Q: The target is a DUF779 domain-containing protein: MMVDKVTATEATLELIEFLKKKHGNELMFHQSGGCCDNSAANCYLSGELTIGPGDEYLGAIGGCPFYMSKSQYEYWKHTQLIIDVIDGHGGTFSLEGPEGKAFHTRSRVFTDEELAELSSAKN

The starting nanobody, numbered sequentially along its chain, is: QLQLVESGGGLVQAGGSLRLSCTASGSVFAMGWFRQGPGKEREFVAVIWLKGGRTYYVDSVKGRFTISRDNAKNTLYLQMNSLKSEDTAVYYCAALSHDRSGGYPYWGKGTRVTVSS

A: All structures and outcomes here are computed predictions, not laboratory measurements.

Q: Which way does changing the binder's glycine 102 and glycine 103 to leucine shift predicted affinity?

A: Neither way appreciably, so the starting sequence remains the working design. Leu103 packs against target His30 and Leu49, where glycine only grazed Asn42 and Tyr44. Position 102 trades faint contacts with target His30 and Ser32 for equally faint ones with Ser69 and Ser71. The added packing brings no clear benefit.

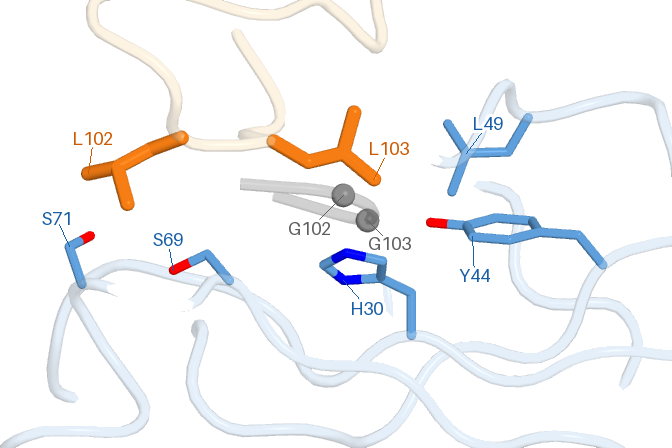
Glycines 102 and 103 to leucine near target His30, Leu49, Ser69 and Ser71, with the old binder laid onto the new pose (old side chains gray, new orange, target blue). The close-ups each come from a single predicted structure, whose polar contacts are dashed; the text counts only contacts that most of the models share.

Q: Are glycine 32 to arginine and leucine 96 to phenylalanine tolerated?

A: No, predicted affinity falls sharply. Leu96 rested against target Phe93, with Gly32 just brushing it, and the variant cannot be placed reliably. Crowding around that ring is plausible, but neither substitution is isolated.

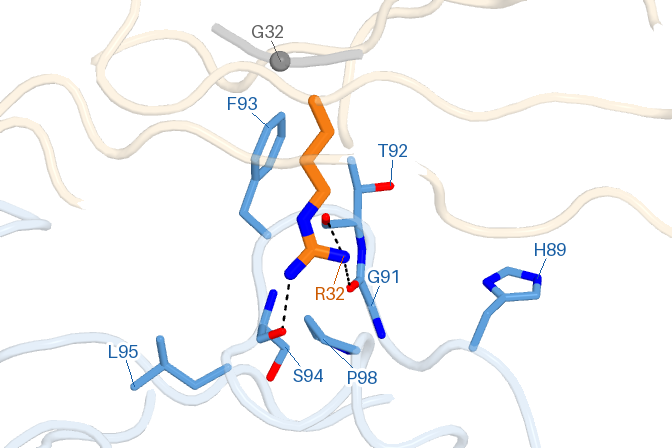
Glycine 32 to arginine, with target Thr92, Phe93 and Leu95.

Q: True or false: lysine 51 to proline would outperform the working design.

A: False, they are predicted to tie, so Lys51 stays. Lysine grazes target Gly47, and proline grazes Gly47 and Glu48, suggesting that little depends on this side chain here.

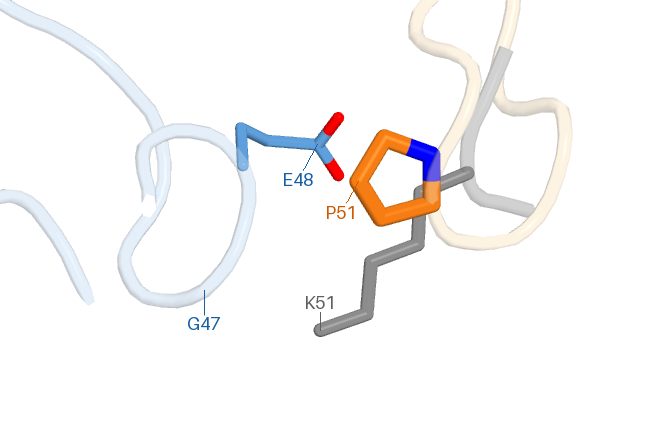
Lysine 51 to proline, with target Gly47 and Glu48.

Q: Would tryptophan 49 to lysine, alanine 94 to phenylalanine and proline 105 to tyrosine impair recognition?

A: Yes, predicted recognition suffers badly, and no dependable pose emerges. Trp49 lay against target Tyr44 and Glu48, Ala94 against target Phe93, and Pro105 against target Thr92. Disturbing any of these fits could be responsible.

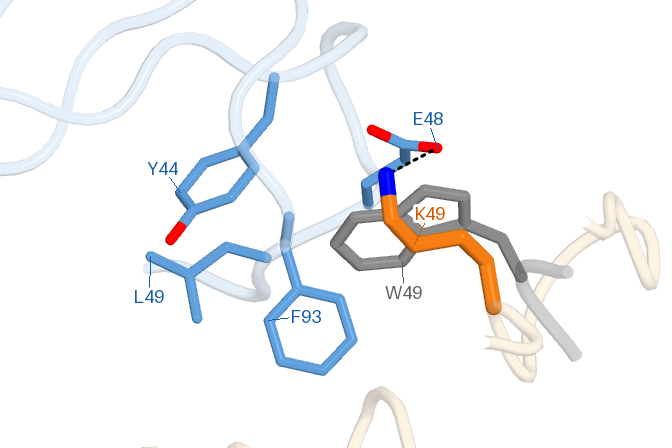
Tryptophan 49 to lysine, with target Tyr44, Glu48 and Phe93.

Q: Where does predicted affinity go with valine 47 to tryptophan and tyrosine 104 to lysine?

A: Upward, and both enter the working design. Val47 touched target Phe93, while the larger tryptophan also reaches Ser94 and Pro98. Neither residue at binder position 104 makes a steady contact. The broader packing may explain the gain, though this round cannot separate the substitutions.

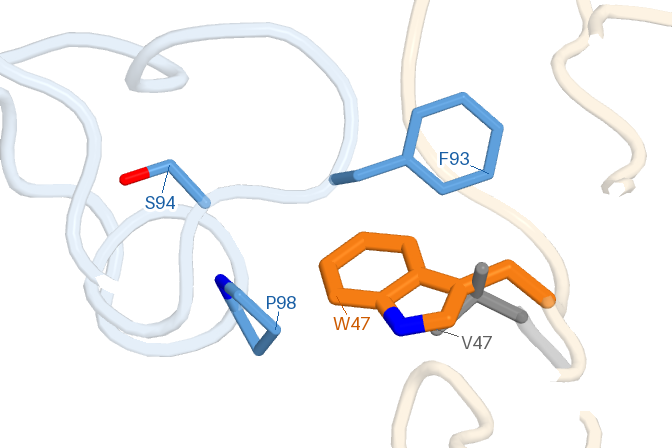
Valine 47 to tryptophan, with target Phe93, Ser94 and Pro98.

Q: Does the binder tolerate phenylalanine 29 to tyrosine with glycine 103 to serine?

A: Yes, with predicted affinity about level, so neither is kept. Tyr29 retains the contact with target Leu49 and adds Thr50. Where glycine grazed target Tyr44, serine packs against it and hydrogen-bonds to His30 and Asn42. Those bonds may only repay the cost of displacing water.

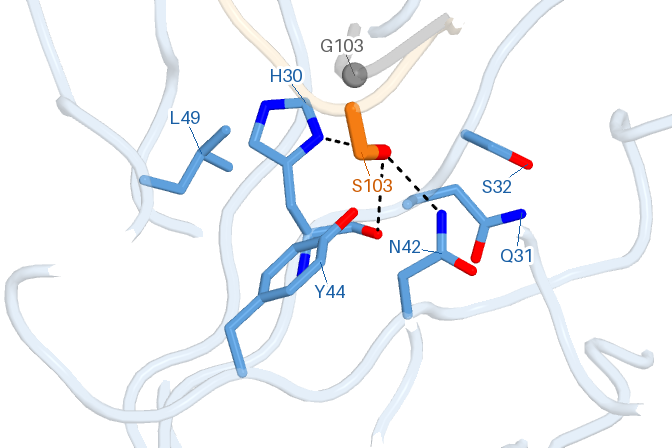
Glycine 103 to serine, with target His30, Asn42 and Tyr44.

Q: True or false: glycine 32 to arginine with arginine 54 to lysine would beat the working design.

A: False, it is predicted to fare far worse, with no reliable pose. Gly32 sat at the edge of target Phe93, and Arg54 leaned on target Leu45. Arg32 has now accompanied two large losses, making it the likelier culprit.

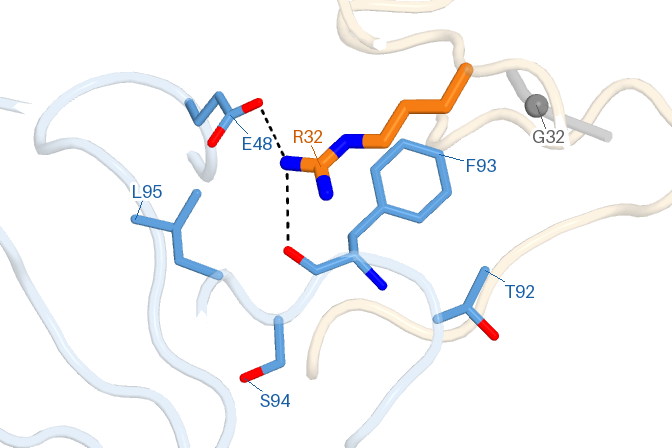
Glycine 32 to arginine, with target Glu48, Thr92 and Phe93.

Q: Tryptophan 49 to alanine would impair recognition. True?

A: True, severely, according to the prediction. Trp49 packed against target Tyr44 and Glu48 and hydrogen-bonded to the latter, whereas the variant finds no convincing pose. A methyl group offers neither the indole's broad face nor its hydrogen-bond donor, which probably explains the loss.

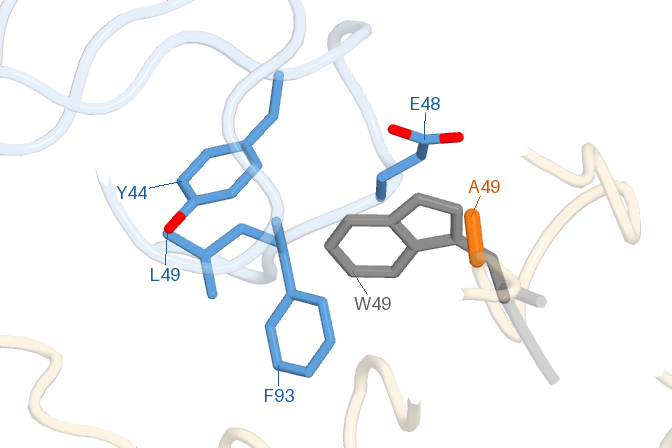
Tryptophan 49 to alanine, with target Tyr44 and Glu48.

Q: How does predicted affinity respond to alanine 30 to aspartate, methionine 31 to leucine and arginine 54 to phenylalanine?

A: It drops steeply, and the binder's placement becomes uncertain. Ala30 and, faintly, Met31 touched target Phe93, while Arg54 met target Leu45. A carboxylate beside the nonpolar Phe93 ring could be costly, but the other substitutions may contribute.

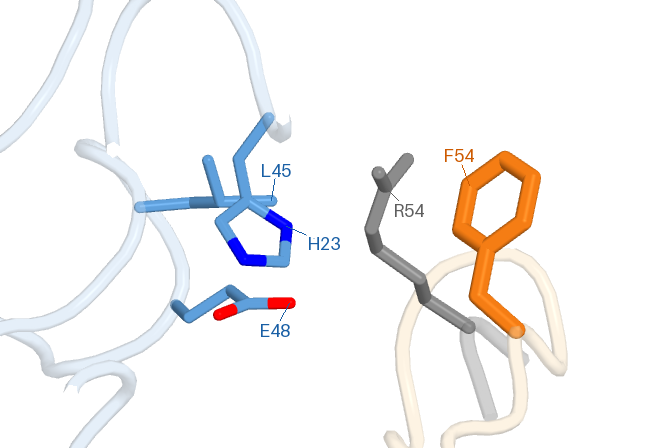
Arginine 54 to phenylalanine, laid onto the earlier pose, with target His23, Leu45 and Glu48.

Q: Are methionine 31 to phenylalanine, tryptophan 49 to lysine and glycine 103 to valine tolerated?

A: No, much of the predicted affinity is lost. Position 31 still only brushes target Phe93, and Val103 gains packing against target Leu49. Lys49 forms a salt bridge with target Glu48 but gives up tryptophan's contact with Tyr44. A charge pair seems a poor replacement for that aromatic surface.

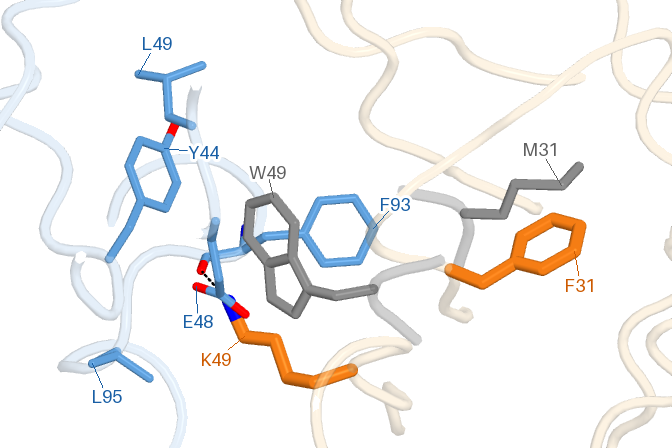
Tryptophan 49 to lysine and methionine 31 to phenylalanine, with target Tyr44, Glu48 and Phe93.

Q: Would glycine 32 to leucine, glycine 102 to tyrosine and lysine 104 to arginine outperform the working design?

A: No, the variant is predicted to fall far behind, without a trustworthy pose. Gly32 grazed target Phe93, Gly102 skimmed target His30, Ser32 and Gly33, and binder Lys104 had no steady partner. Little contact was at stake, so lack of room at position 32 is again a suspect.

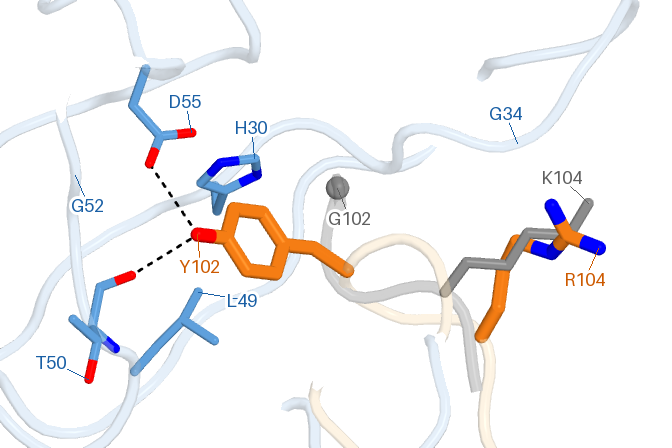
Glycine 102 to tyrosine and lysine 104 to arginine, with target His30, Gly34, Leu49 and Asp55.

Q: Would phenylalanine 29 to histidine, leucine 96 to valine and proline 105 to aspartate impair recognition?

A: Yes, modelled recognition weakens. His29 loses the packing against target Leu49, although Val96 still meets target Phe93. Asp105 hydrogen-bonds to target Thr92 where proline packed, and binder Ala94 and Trp107 lose contacts too. The new bond apparently cannot offset the lost nonpolar contact.

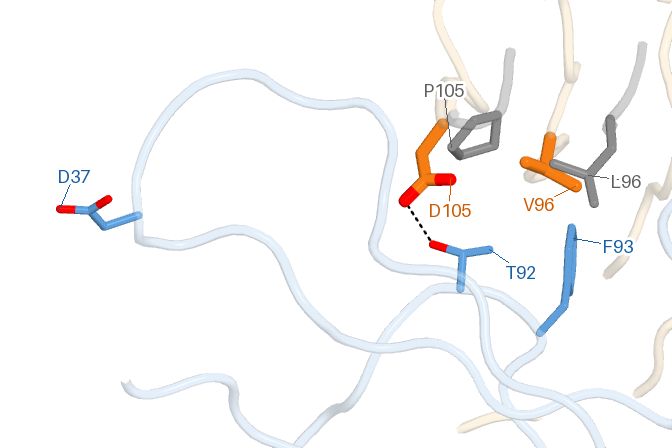
Proline 105 to aspartate and leucine 96 to valine, with target Asp37, Thr92 and Phe93.

Q: Which way do tryptophan 47 to valine, arginine 54 to threonine and serine 101 to glycine move predicted affinity?

A: Upward, and all three are carried forward. Val47 keeps only target Phe93, Thr54 trades target Leu45 for a light touch on His23, and position 101 still has no steady partner. These contacts do not explain the gain, but the pose also shifts: binder Phe29 takes over target Tyr44 and Glu48, while binder Trp49 hydrogen-bonds to the backbone of target Phe93.

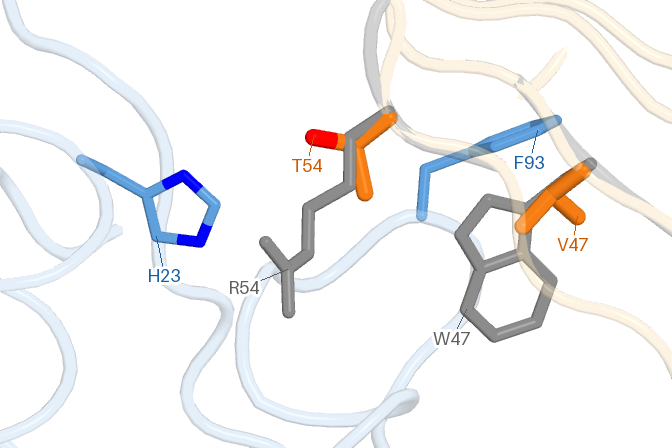
Tryptophan 47 to valine and arginine 54 to threonine near target His23 and Phe93, with the old binder laid onto the new pose.

Q: Are histidine 98 to arginine and glycine 103 to leucine tolerated?

A: Yes, predicted affinity even improves, and both are kept. His98 hydrogen-bonded to target Glu48 and Thr50; arginine bonds to the Thr50 backbone and forms a salt bridge with target Asp55. Leu103 packs against target His30, Tyr44 and Leu49, where glycine offered little. The pose shifts again, returning binder Trp49 to target Tyr44. Since Leu103 was part of an earlier tie, the arginine or the new surroundings may matter.

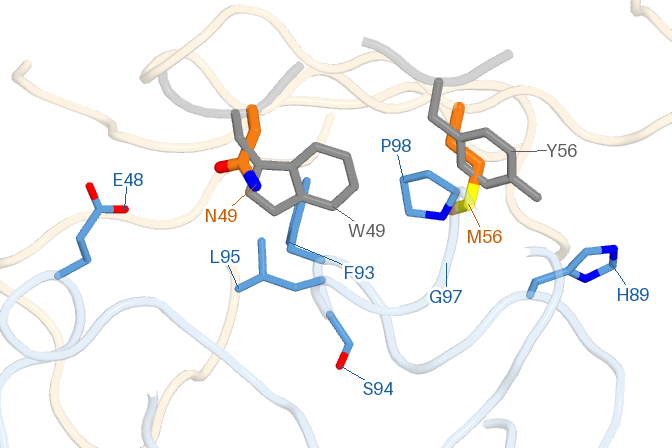
Tyrosine 56 to methionine and tryptophan 49 to asparagine, with target His89, Phe93, Gly97 and Pro98.

Q: Stepping back to the round just before Arg98 and Leu103 enter, does that working design tolerate tryptophan 49 to asparagine and tyrosine 56 to methionine?

A: No, predicted affinity plunges, no reliable pose remains, and neither is kept. In that design Trp49 lies against target Phe93, Leu95 and Pro98, while Tyr56 hydrogen-bonds to target His89 and the Gly97 backbone. Removing both rings probably strips away too much of this support.

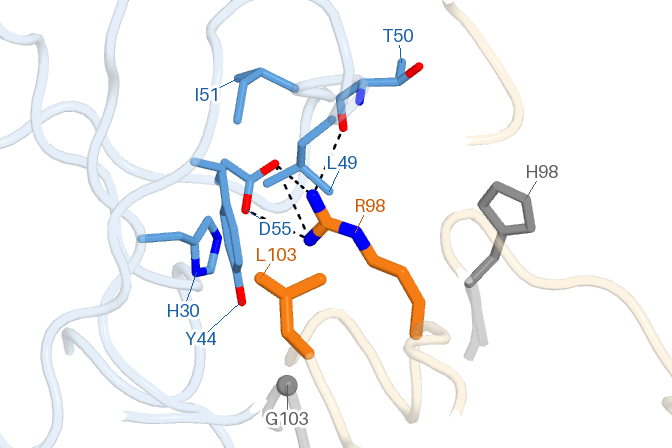
Histidine 98 to arginine and glycine 103 to leucine near target His30, Tyr44, Leu49 and Asp55, with the old binder laid onto the new pose.

Q: With Arg98 and Leu103 in place, would arginine 98 to serine and glycine 101 to tyrosine impair recognition?

A: No, predicted recognition holds steady, and the working design stands. Ser98 loses the links to target Thr50 and Asp55, while Tyr101, like glycine, only skims the surface. Binder Leu103 gains a backbone hydrogen bond with target Gly33, so the salt bridge may be dispensable or compensated.

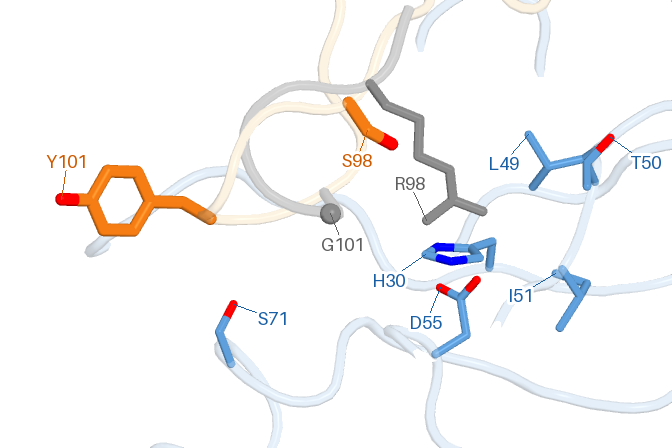
Arginine 98 to serine and glycine 101 to tyrosine, with target Thr50, Asp55 and Ser71.

Q: Which way does glycine 102 to leucine alone shift predicted affinity?

A: Upward, and it joins the working design. Glycine grazed target Ser69, whereas leucine packs against Gln72. Binder Leu103 and Lys104 also engage target Gly33. Leu102 made no such Gln72 contact in the first round, so its value seems to depend on context.

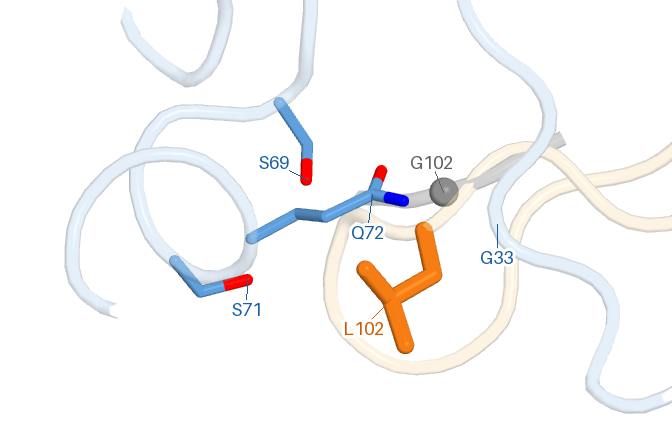
Glycine 102 to leucine, with target Gly33, Ser69 and Gln72.

Q: Is lysine 104 to isoleucine tolerated?

A: Yes, with predicted affinity essentially unchanged, so Lys104 stays. Both side chains rest against target Gly33, suggesting that the charge matters little.

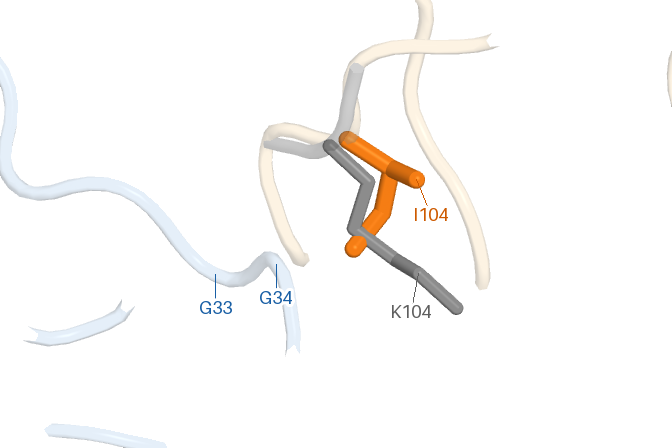
Lysine 104 to isoleucine, with target Gly33 and Gly34.

Q: Which design is best overall?

A: The one carrying Thr54, Arg98, Gly101, Leu102, Leu103 and Lys104. It is predicted to bind far better than the start, with a confidently modelled interface: QLQLVESGGGLVQAGGSLRLSCTASGSVFAMGWFRQGPGKEREFVAVIWLKGGTTYYVDSVKGRFTISRDNAKNTLYLQMNSLKSEDTAVYYCAALSRDRGLLKPYWGKGTRVTVSS

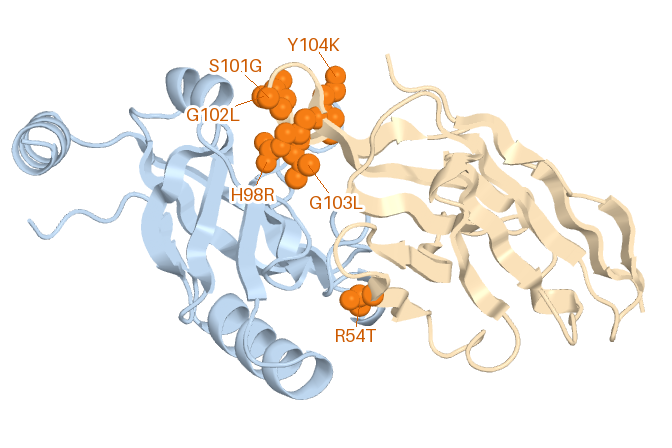
The final complex, with the target pale blue, the binder pale orange and side chains that differ from the start as orange spheres.

Q: What does this target want from a binder?

A: The predictions favor a nonpolar cradle around target Thr92 and Phe93, built from binder Ala30, Phe34, Phe44, Val47, Ala94, Leu96 and Pro105. They also favor tryptophan at 49 against target Tyr44 and Glu48, with aromatic Phe29 and Tyr56 retained. In the final setting, Leu102 suits target Gln72, and Leu103 covers target His30, Tyr44 and Leu49. Binder Arg98 pairs with target Asp55, though it appears replaceable, as does binder Lys104.

The predictions argue most clearly against replacing Trp49. Enlarging Gly32 or putting aspartate at binder position 30 or 105 also looks risky, although those changes appear only alongside other substitutions.